Side-chain replacements in a minibinder against a cytochrome c domain

The target was a cytochrome c domain-containing protein from Acidobacteriota.

Target sequence: MVALAPALSGARAEEASVEHGKYLVEHVARCPECHTPRTESGELDRSRWMKGATLMALPIISPRDAYRKSPDLSSTSPLWSRWGEDGVERFLQTARNPRGNHADPPMPTYTLNAEDAQAIVAYLRTLP

Starting binder sequence: SLTQEVWRLLNEVVREPDDRRRRRKARENLRALERLAREPDQFSQSMAEWAREQLERYLRRRAQ

Predicted structure:
């Protein structure tokens, strides 16, 4: 059976994609767990939502990862000029960046479909 | 959160000042991370696998 839903206008289709992306980011991929700094109480710092965070590296355990920082994913991040939206979408689908390098743990290996990757990117591009 | 749990397990190891006890804690916490790595979603698996690798590397390094 073909669902004959009316075509969404461009603005409403974009809003639906952003909301889907927000859900995927917050509840499926859980990007803020690593890409948002925490307050002293341990809660995610909403004033720095998705701005990148210093991973609290453990010099004795992981000297190569000491003070490692997750990147800023907000709309103002240099990520967008360096990889482009297509590069970020492909990274979320294949775990490969535009140079072909694999996601470096603890960044997860995502294999999302194109629609979900596009939704995530749409949401990230709304973040101030 | 899961991220907080992984970091707690790693921090317990770092905070132990005695190397023998620290290595024992690392082995114990590897078992906890194995359980987290069995979670069904990619995020839980990736975080736990990374943390296990860090502790395994630490245990393979000689005390200095």
């Amino acid at each position: 059976m073909v669902a004959l839903a009316p075509a969404l206008s461009g603005a409403r289709a974009e809003e639906a994609s952003v909301e889907h992306g927000k859900y995927l980011v917050e509840h499926v991929a859980r990007c803020p767990e690593c890409h948002t700094p925490r307050t002293e109480s341990g809660e995610l710092d909403r004033s720095r939502w998705m701005k990148g965070a210093t991973l609290m590296a453990l010099p004795i355990i992981s000297p190569r990862d000491a003070y490692r920082k997750s990147p800023d994913l907000s709309s103002t991040s240099p990520l967008w000029s360096r990889w482009g939206e297509d590069g970020v979408e492909r990274f979320l689908q294949t775990a490969r960046n535009p140079r072909g390098n694999h996601a470096d743990p603890p960044m997860p290996t995502y294999t999302l479909n194109a629609e979900d990757a596009q939704a995530i990117v749409a949401y990230l591009r709304t973040l101030p | 959160s899961l991220t907080q749990e992984v970091w707690r397990l790693l921090n317990e190891v770092v905070r132990e000042p005695d190397d023998r006890r620290r290595r024992r804690k690392a082995r114990e916490n590897l078992r906890a991370l194995e359980r987290l790595a069995r979670e069904p979603d990619q995020f839980s698996q990736s975080m736990a696998e990374w943390a296990r690798e860090q502790l395994e590397r630490y245990l393979r390094r000689r005390a200095q």

All structures and binding outcomes described here were predicted by computation, and none was measured.

In the first round, the interaction made by the T3R variant kept about the predicted strength of the starting design. Thr3, in the binder's first helix, had rested against the target's Glu33 and hydrogen-bonded to it. Arginine stayed against Glu33 and bonded to its backbone, but also brought a positive charge near the target's Arg38, which may have offset any benefit. The starting design remained the parent sequence.

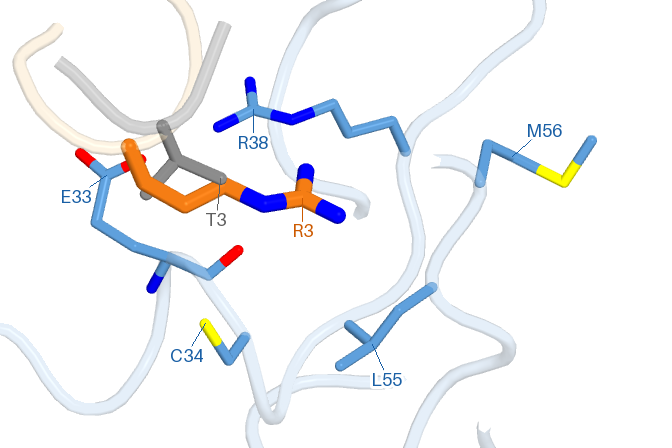
T3R is shown near target Glu33 and Arg38, with the old side chain in gray, the new one in orange and target residues in blue. Each close-up shows one of several predicted models, with close polar atoms joined by dashes; the text counts only contacts that most of the models share.

When it came to F43H, predicted binding got worse. Phe43, in the binder's third helix, had lain against Arg30, Glu33 and Pro108 of the target. With histidine there, the binder could not be placed reliably, suggesting that a smaller, more polar ring was a poor match for the proline and the aliphatic parts of the two charged side chains. Phe43 stayed.

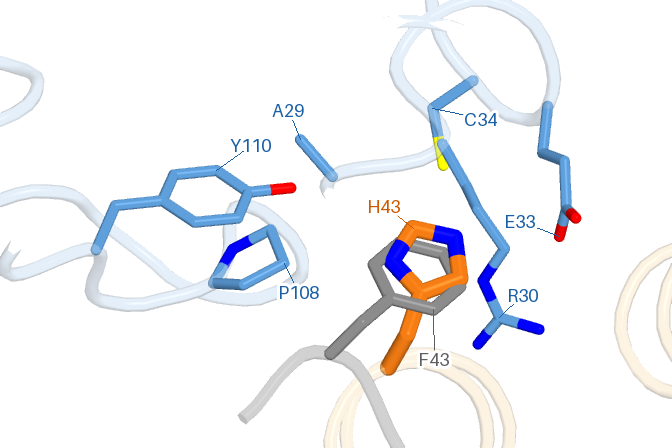
F43H is shown with target Arg30, Glu33 and Pro108.

The next replacement was L55A, and the modelled hold on the target was neither tighter nor looser. The binder's Leu55, in the third helix, had only grazed the target's Ile61, and alanine did likewise. Elsewhere, binder Thr3 lost its hydrogen bond to target Glu33 at no evident cost. The replacement was not kept.

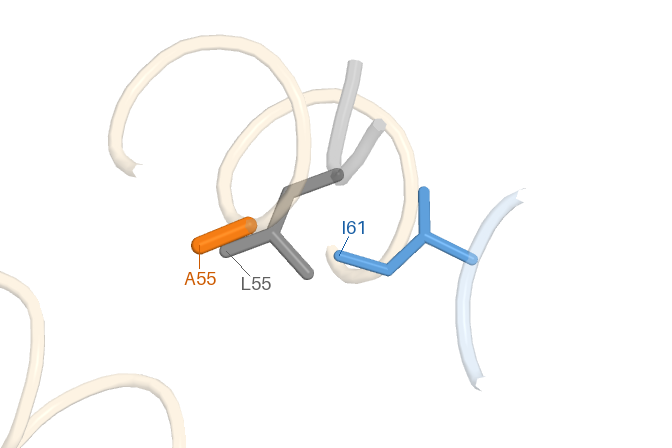
L55A is shown beside target Ile61.

For the S1D variant, predicted binding was stronger than that of the parent sequence. Ser1, at the binder's amino terminus, had hydrogen-bonded to target Glu33. Aspartate lay against that glutamate despite their like charges and formed a salt bridge with target Arg38. Other binder residues gained contacts too: the Thr3 backbone bonded to Glu33, Gln42 met target Tyr110, and Ser46 bonded to the backbone of target Thr109. Together these plausibly outweighed the repulsion, and S1D entered the parent sequence.

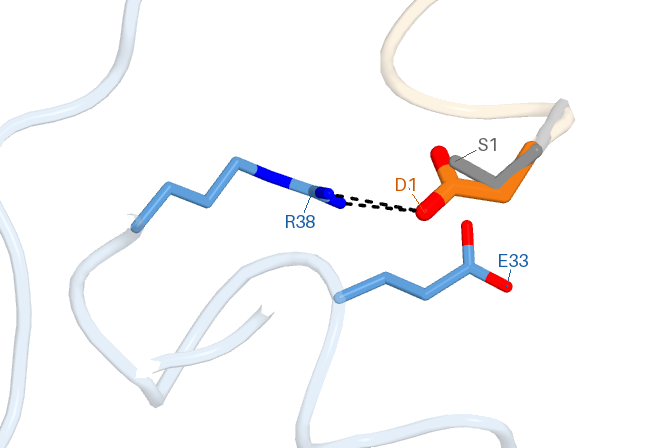
S1D is shown with target Glu33 and Arg38.

Tried on this new parent sequence, L55A gave an interaction that lost a great deal of predicted strength. Binder Leu55 had only brushed target Ile60, yet the alanine variant had no dependable binding position. So slight a contact did not explain the loss, but the round showed that a replacement tolerated in one sequence could be costly in a nearly identical one. Leucine was retained.

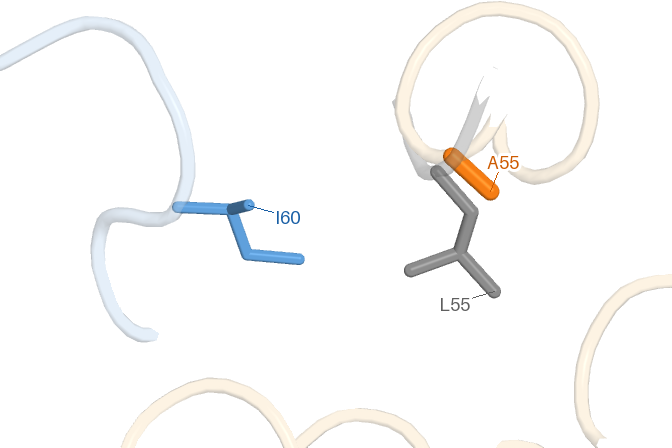
L55A is shown near target Ile60, with the variant laid onto the earlier design's pose.

With D41Q/L55F, computed binding got far worse. Binder Asp41, in the loop before the third helix, had been in marginal contact with target Arg30, as had binder Leu55 with target Ile60. The pair removed a negative charge and added an aromatic ring, and no convincing complex emerged. The damage could not be assigned to either replacement, and both were dropped.

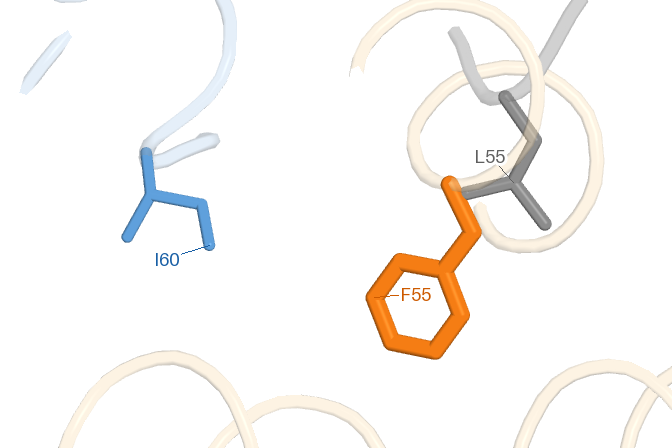
L55F is shown beside target Ile60.

The following round brought D41K, and the predicted hold was looser. Although binder Asp41 had scarcely reached target Arg30, lysine would have put a positive charge in that arginine's neighbourhood. Repulsion was a reasonable inference, though the variant's placement was too uncertain to show it. Asp41 stayed.

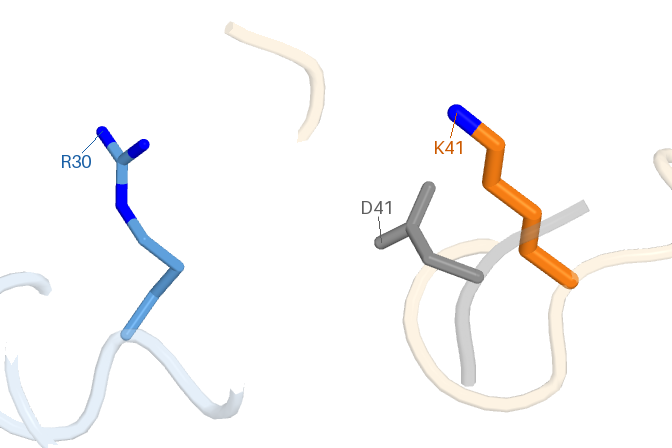
D41K is shown with target Arg30.

Binding of the W7Y/L10D variant was predicted to be stronger than that of the parent sequence. Both positions lay in the binder's first helix. Trp7 had covered the target's Leu55, Met56, Ala57 and Pro106, and the smaller tyrosine kept Met56 and Ala57. Binder Leu10 had simply leaned on target Ile60, whereas aspartate fitted against target Leu58, Ile60 and Ile61 and hydrogen-bonded to the backbone of both isoleucines. Even a loop of hydrophobic residues has backbone amides that can suit a carboxylate.

Nearby, binder Asn11 left target Leu58 for Pro59 and bonded to the backbone of Ala57, while the backbone of binder Leu2 gained a bond to target Glu33. This round did not separate the contributions of the two replacements, and both were carried forward.

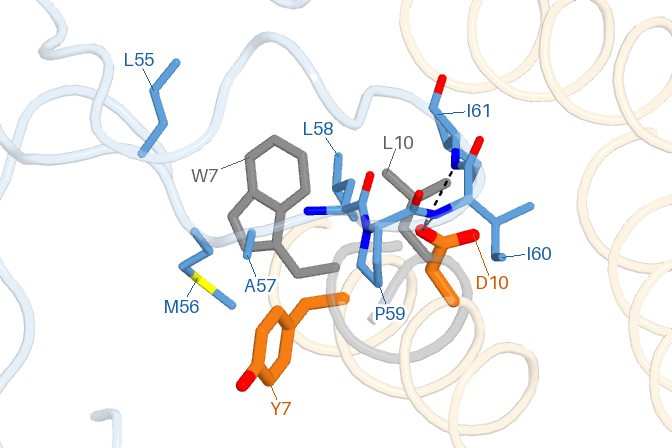
W7Y/L10D is shown along the target stretch from Leu55 to Ile61.

The interaction made by the S46H variant lost predicted strength against the parent sequence. Ser46, in the binder's third helix, had sat against target Pro108 and Thr109 and bonded to the Thr109 backbone. Histidine kept Pro108 but reached to target Pro106 and bonded to that backbone instead, and the binder shifted. Its Gln4, Val6 and Tyr7 found new contacts with target Glu43, Met56 and Glu33 respectively, while its Asp1 lost Glu33 and the Arg38 salt bridge, and its Leu2 lost the bond to Glu33. The ring was probably too bulky for the original fit, and serine was kept.

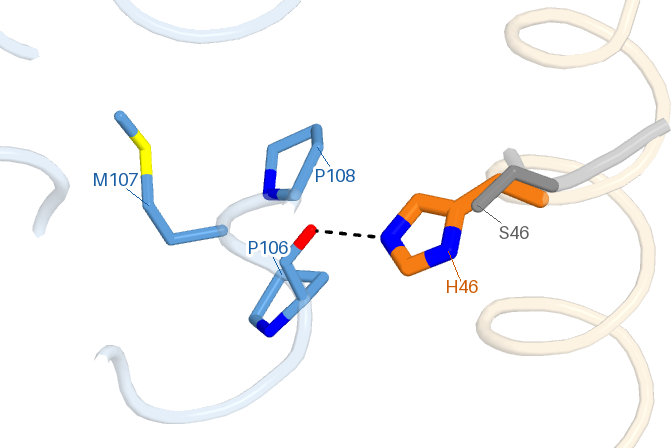
S46H is shown with target Pro106, Met107 and Pro108, with the old binder laid onto the new pose.

As for Q42E, modelled binding got far worse. Gln42, at the start of the binder's third helix, had contacted target Tyr110 and Thr111, hydrogen-bonding to both the backbone and the side chain of the threonine. Glutamate has nearly the same shape, but its side chain is charged and cannot donate a hydrogen bond. Either difference might explain why the variant found no well-defined position on the target. It was set aside.

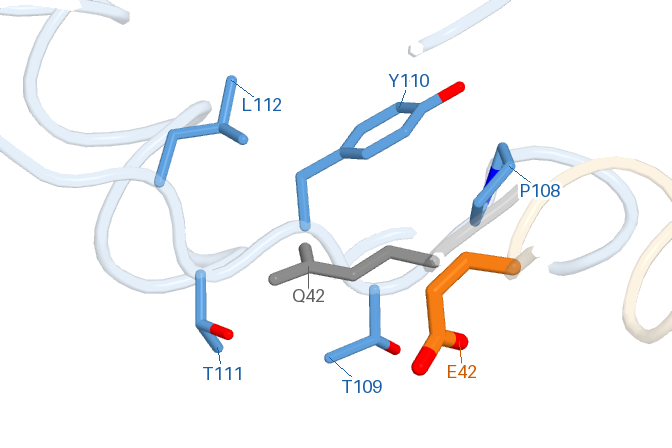
Q42E is shown with target Tyr110, Thr111 and their neighbours.

The replacement D10N came next, and the computed hold was looser. Binder Asp10 had nestled into the target loop and bonded to the backbone of Ile60 and Ile61, but asparagine managed only a bond to the Leu58 backbone. Binder Asn11 moved from target Ala57 and Pro59 to Met56 and Leu58, and binder Leu2 lost its bond to target Glu33. Exchanging an acceptor oxygen for a donor group apparently spoiled the match with the loop's amides. Aspartate remained.

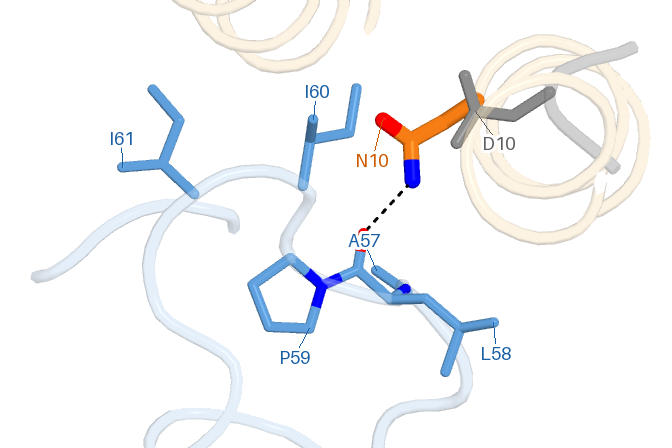
D10N is shown against the target stretch from Ala57 to Ile61.

For the D1S/W50S variant, predicted binding was far weaker than that of the parent sequence. Binder Asp1 had touched target Glu33 and paired with Arg38, while Trp50, in the binder's third helix, had spanned two target loops, touching Leu58, Ile61 and Ser62 on one and Pro105 and Pro106 on the other. The double variant gave no trustworthy arrangement. Serine could hardly fill the space of an indole, but this round alone could not apportion the loss. Neither replacement was kept.

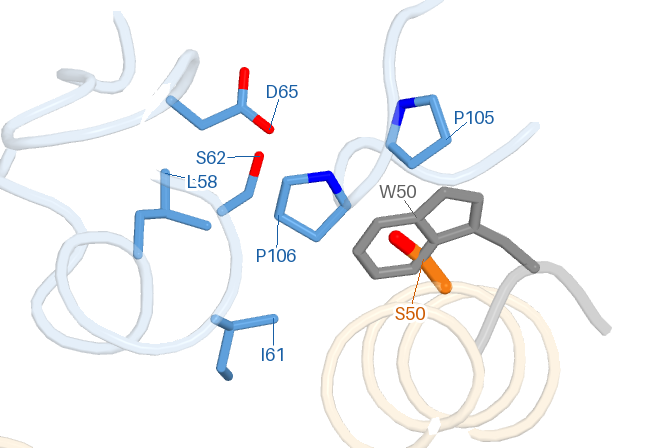
W50S is shown among target Leu58, Ile61, Ser62, Pro105 and Pro106.

The interaction made by the D10G variant lost much of its predicted strength. Glycine removed the binder side chain that had engaged target Leu58, Ile60 and Ile61, and the binder's position became uncertain. Besides giving up the bonds to the loop backbone, glycine may have destabilized the first helix, which would fit a larger loss than with asparagine. The parent sequence was unchanged.

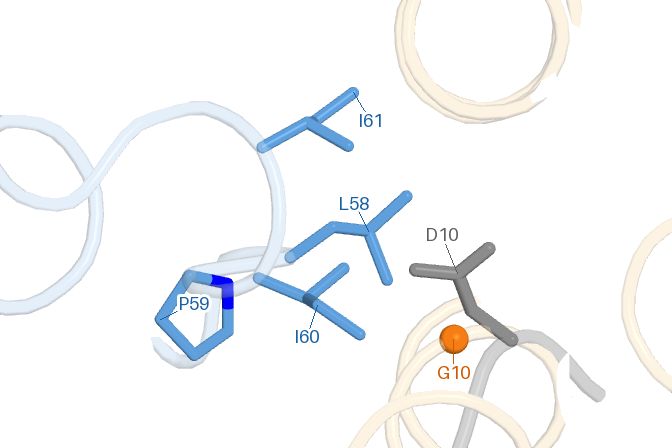
D10G is shown with target Leu58, Pro59, Ile60 and Ile61.

When it came to V14A, predicted binding got better. Val14, in the binder's first helix, had rested on target Pro59 and Ile60, and alanine touched the same residues. The contacts therefore did not explain the gain, although alanine's greater preference for a helix, or an easier fit against the loop, could have contributed. V14A joined the parent sequence.

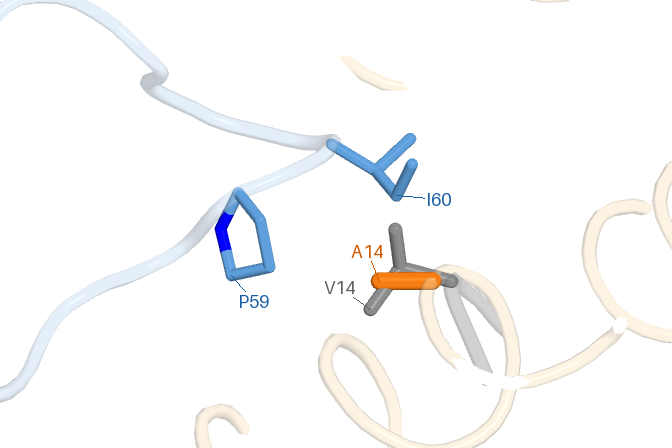
V14A is shown beside target Pro59 and Ile60.

The next round combined T3V/D10N, and the modelled hold was far looser. Binder Thr3 had hydrogen-bonded to target Glu33 and lain against it and Met56, whereas valine, lacking the hydroxyl, only skimmed Arg30 and Glu33. Binder Asn10 again bonded only to the backbone of target Leu58, with its neighbour Asn11 turning to Met56 and Leu58. Binder Asp1 also lost its packing against Glu33, and binder Gln4 came away from target Arg38 and Gly42. The loss exceeded that from D10N alone, hinting that valine added to it, though the parent sequence had changed in between. Both were discarded.

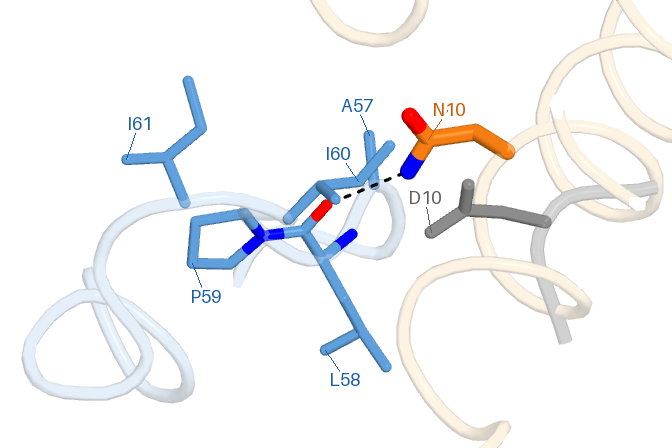
D10N is shown with target Leu58, Ile60, Ile61 and their neighbours.

Binding of the D1S variant was predicted to be stronger than that of the parent sequence. The restored serine made no lasting target contact, giving up both the salt bridge to Arg38 and the like-charge approach to Glu33. Binder Thr3 lost its bonds to Glu33 and its contact with target Met56, but binder Tyr7 gained target Leu58, and binder Asp41 settled against target Val28 and Arg30. Aspartate had helped earlier, so the terminal salt bridge may have become dispensable once the first helix had changed. The result also pointed to W50S as the likely cause of the loss with D1S/W50S. D1S was kept.

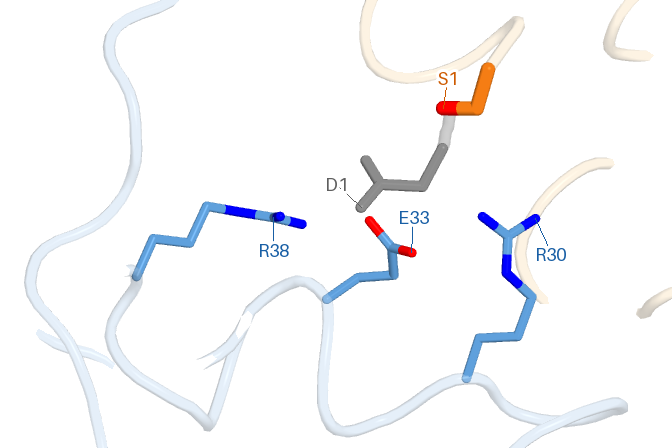
D1S is shown with target Arg30, Glu33 and Arg38.

This variant was the best design overall. It differed from the start by W7Y/L10D/V14A, its predicted binding was far better, and its interface was modelled with confidence.

Final binder sequence: SLTQEVYRLDNEVAREPDDRRRRRKARENLRALERLAREPDQFSQSMAEWAREQLERYLRRRAQ

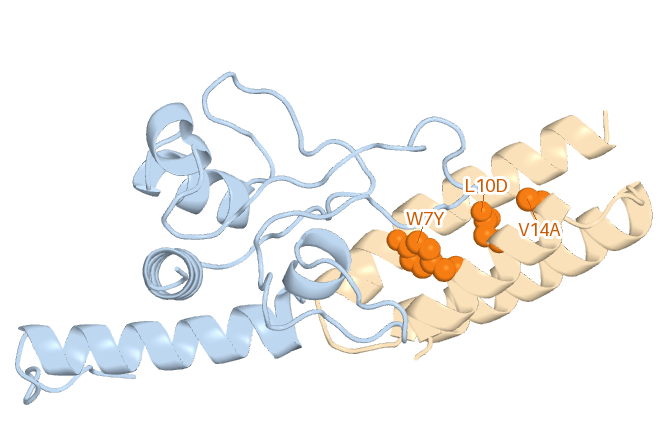
The whole final complex is shown with the target in pale blue, the binder in pale orange and the side chains that differ from the start as orange spheres.

Taken together, the predictions favored a binder whose first helix followed the target loop from Met56 to Ile61. The clearest preference was for aspartate at binder position 10, bonding to the backbone of target Ile60 and Ile61, where neither asparagine nor glycine could substitute. Alanine was preferred to valine at position 14. Tyr7 and Asn11 of the binder also lined this loop, although neither was tested alone.

In and just before the third helix, the predictions favored an acidic residue at binder position 41 near target Arg30, a neutral glutamine at 42 against Thr111, phenylalanine at 43 and a small serine at 46 against Pro108, and probably a large aromatic at 50 bridging the two target loops. They argued against a positive charge at 41, a negative one at 42 and histidine at 43 or 46. Leucine was the safest choice at binder position 55 despite its modest contact, while the preference at position 1 depended on the rest of the sequence, making it a position to retest as the interface changes.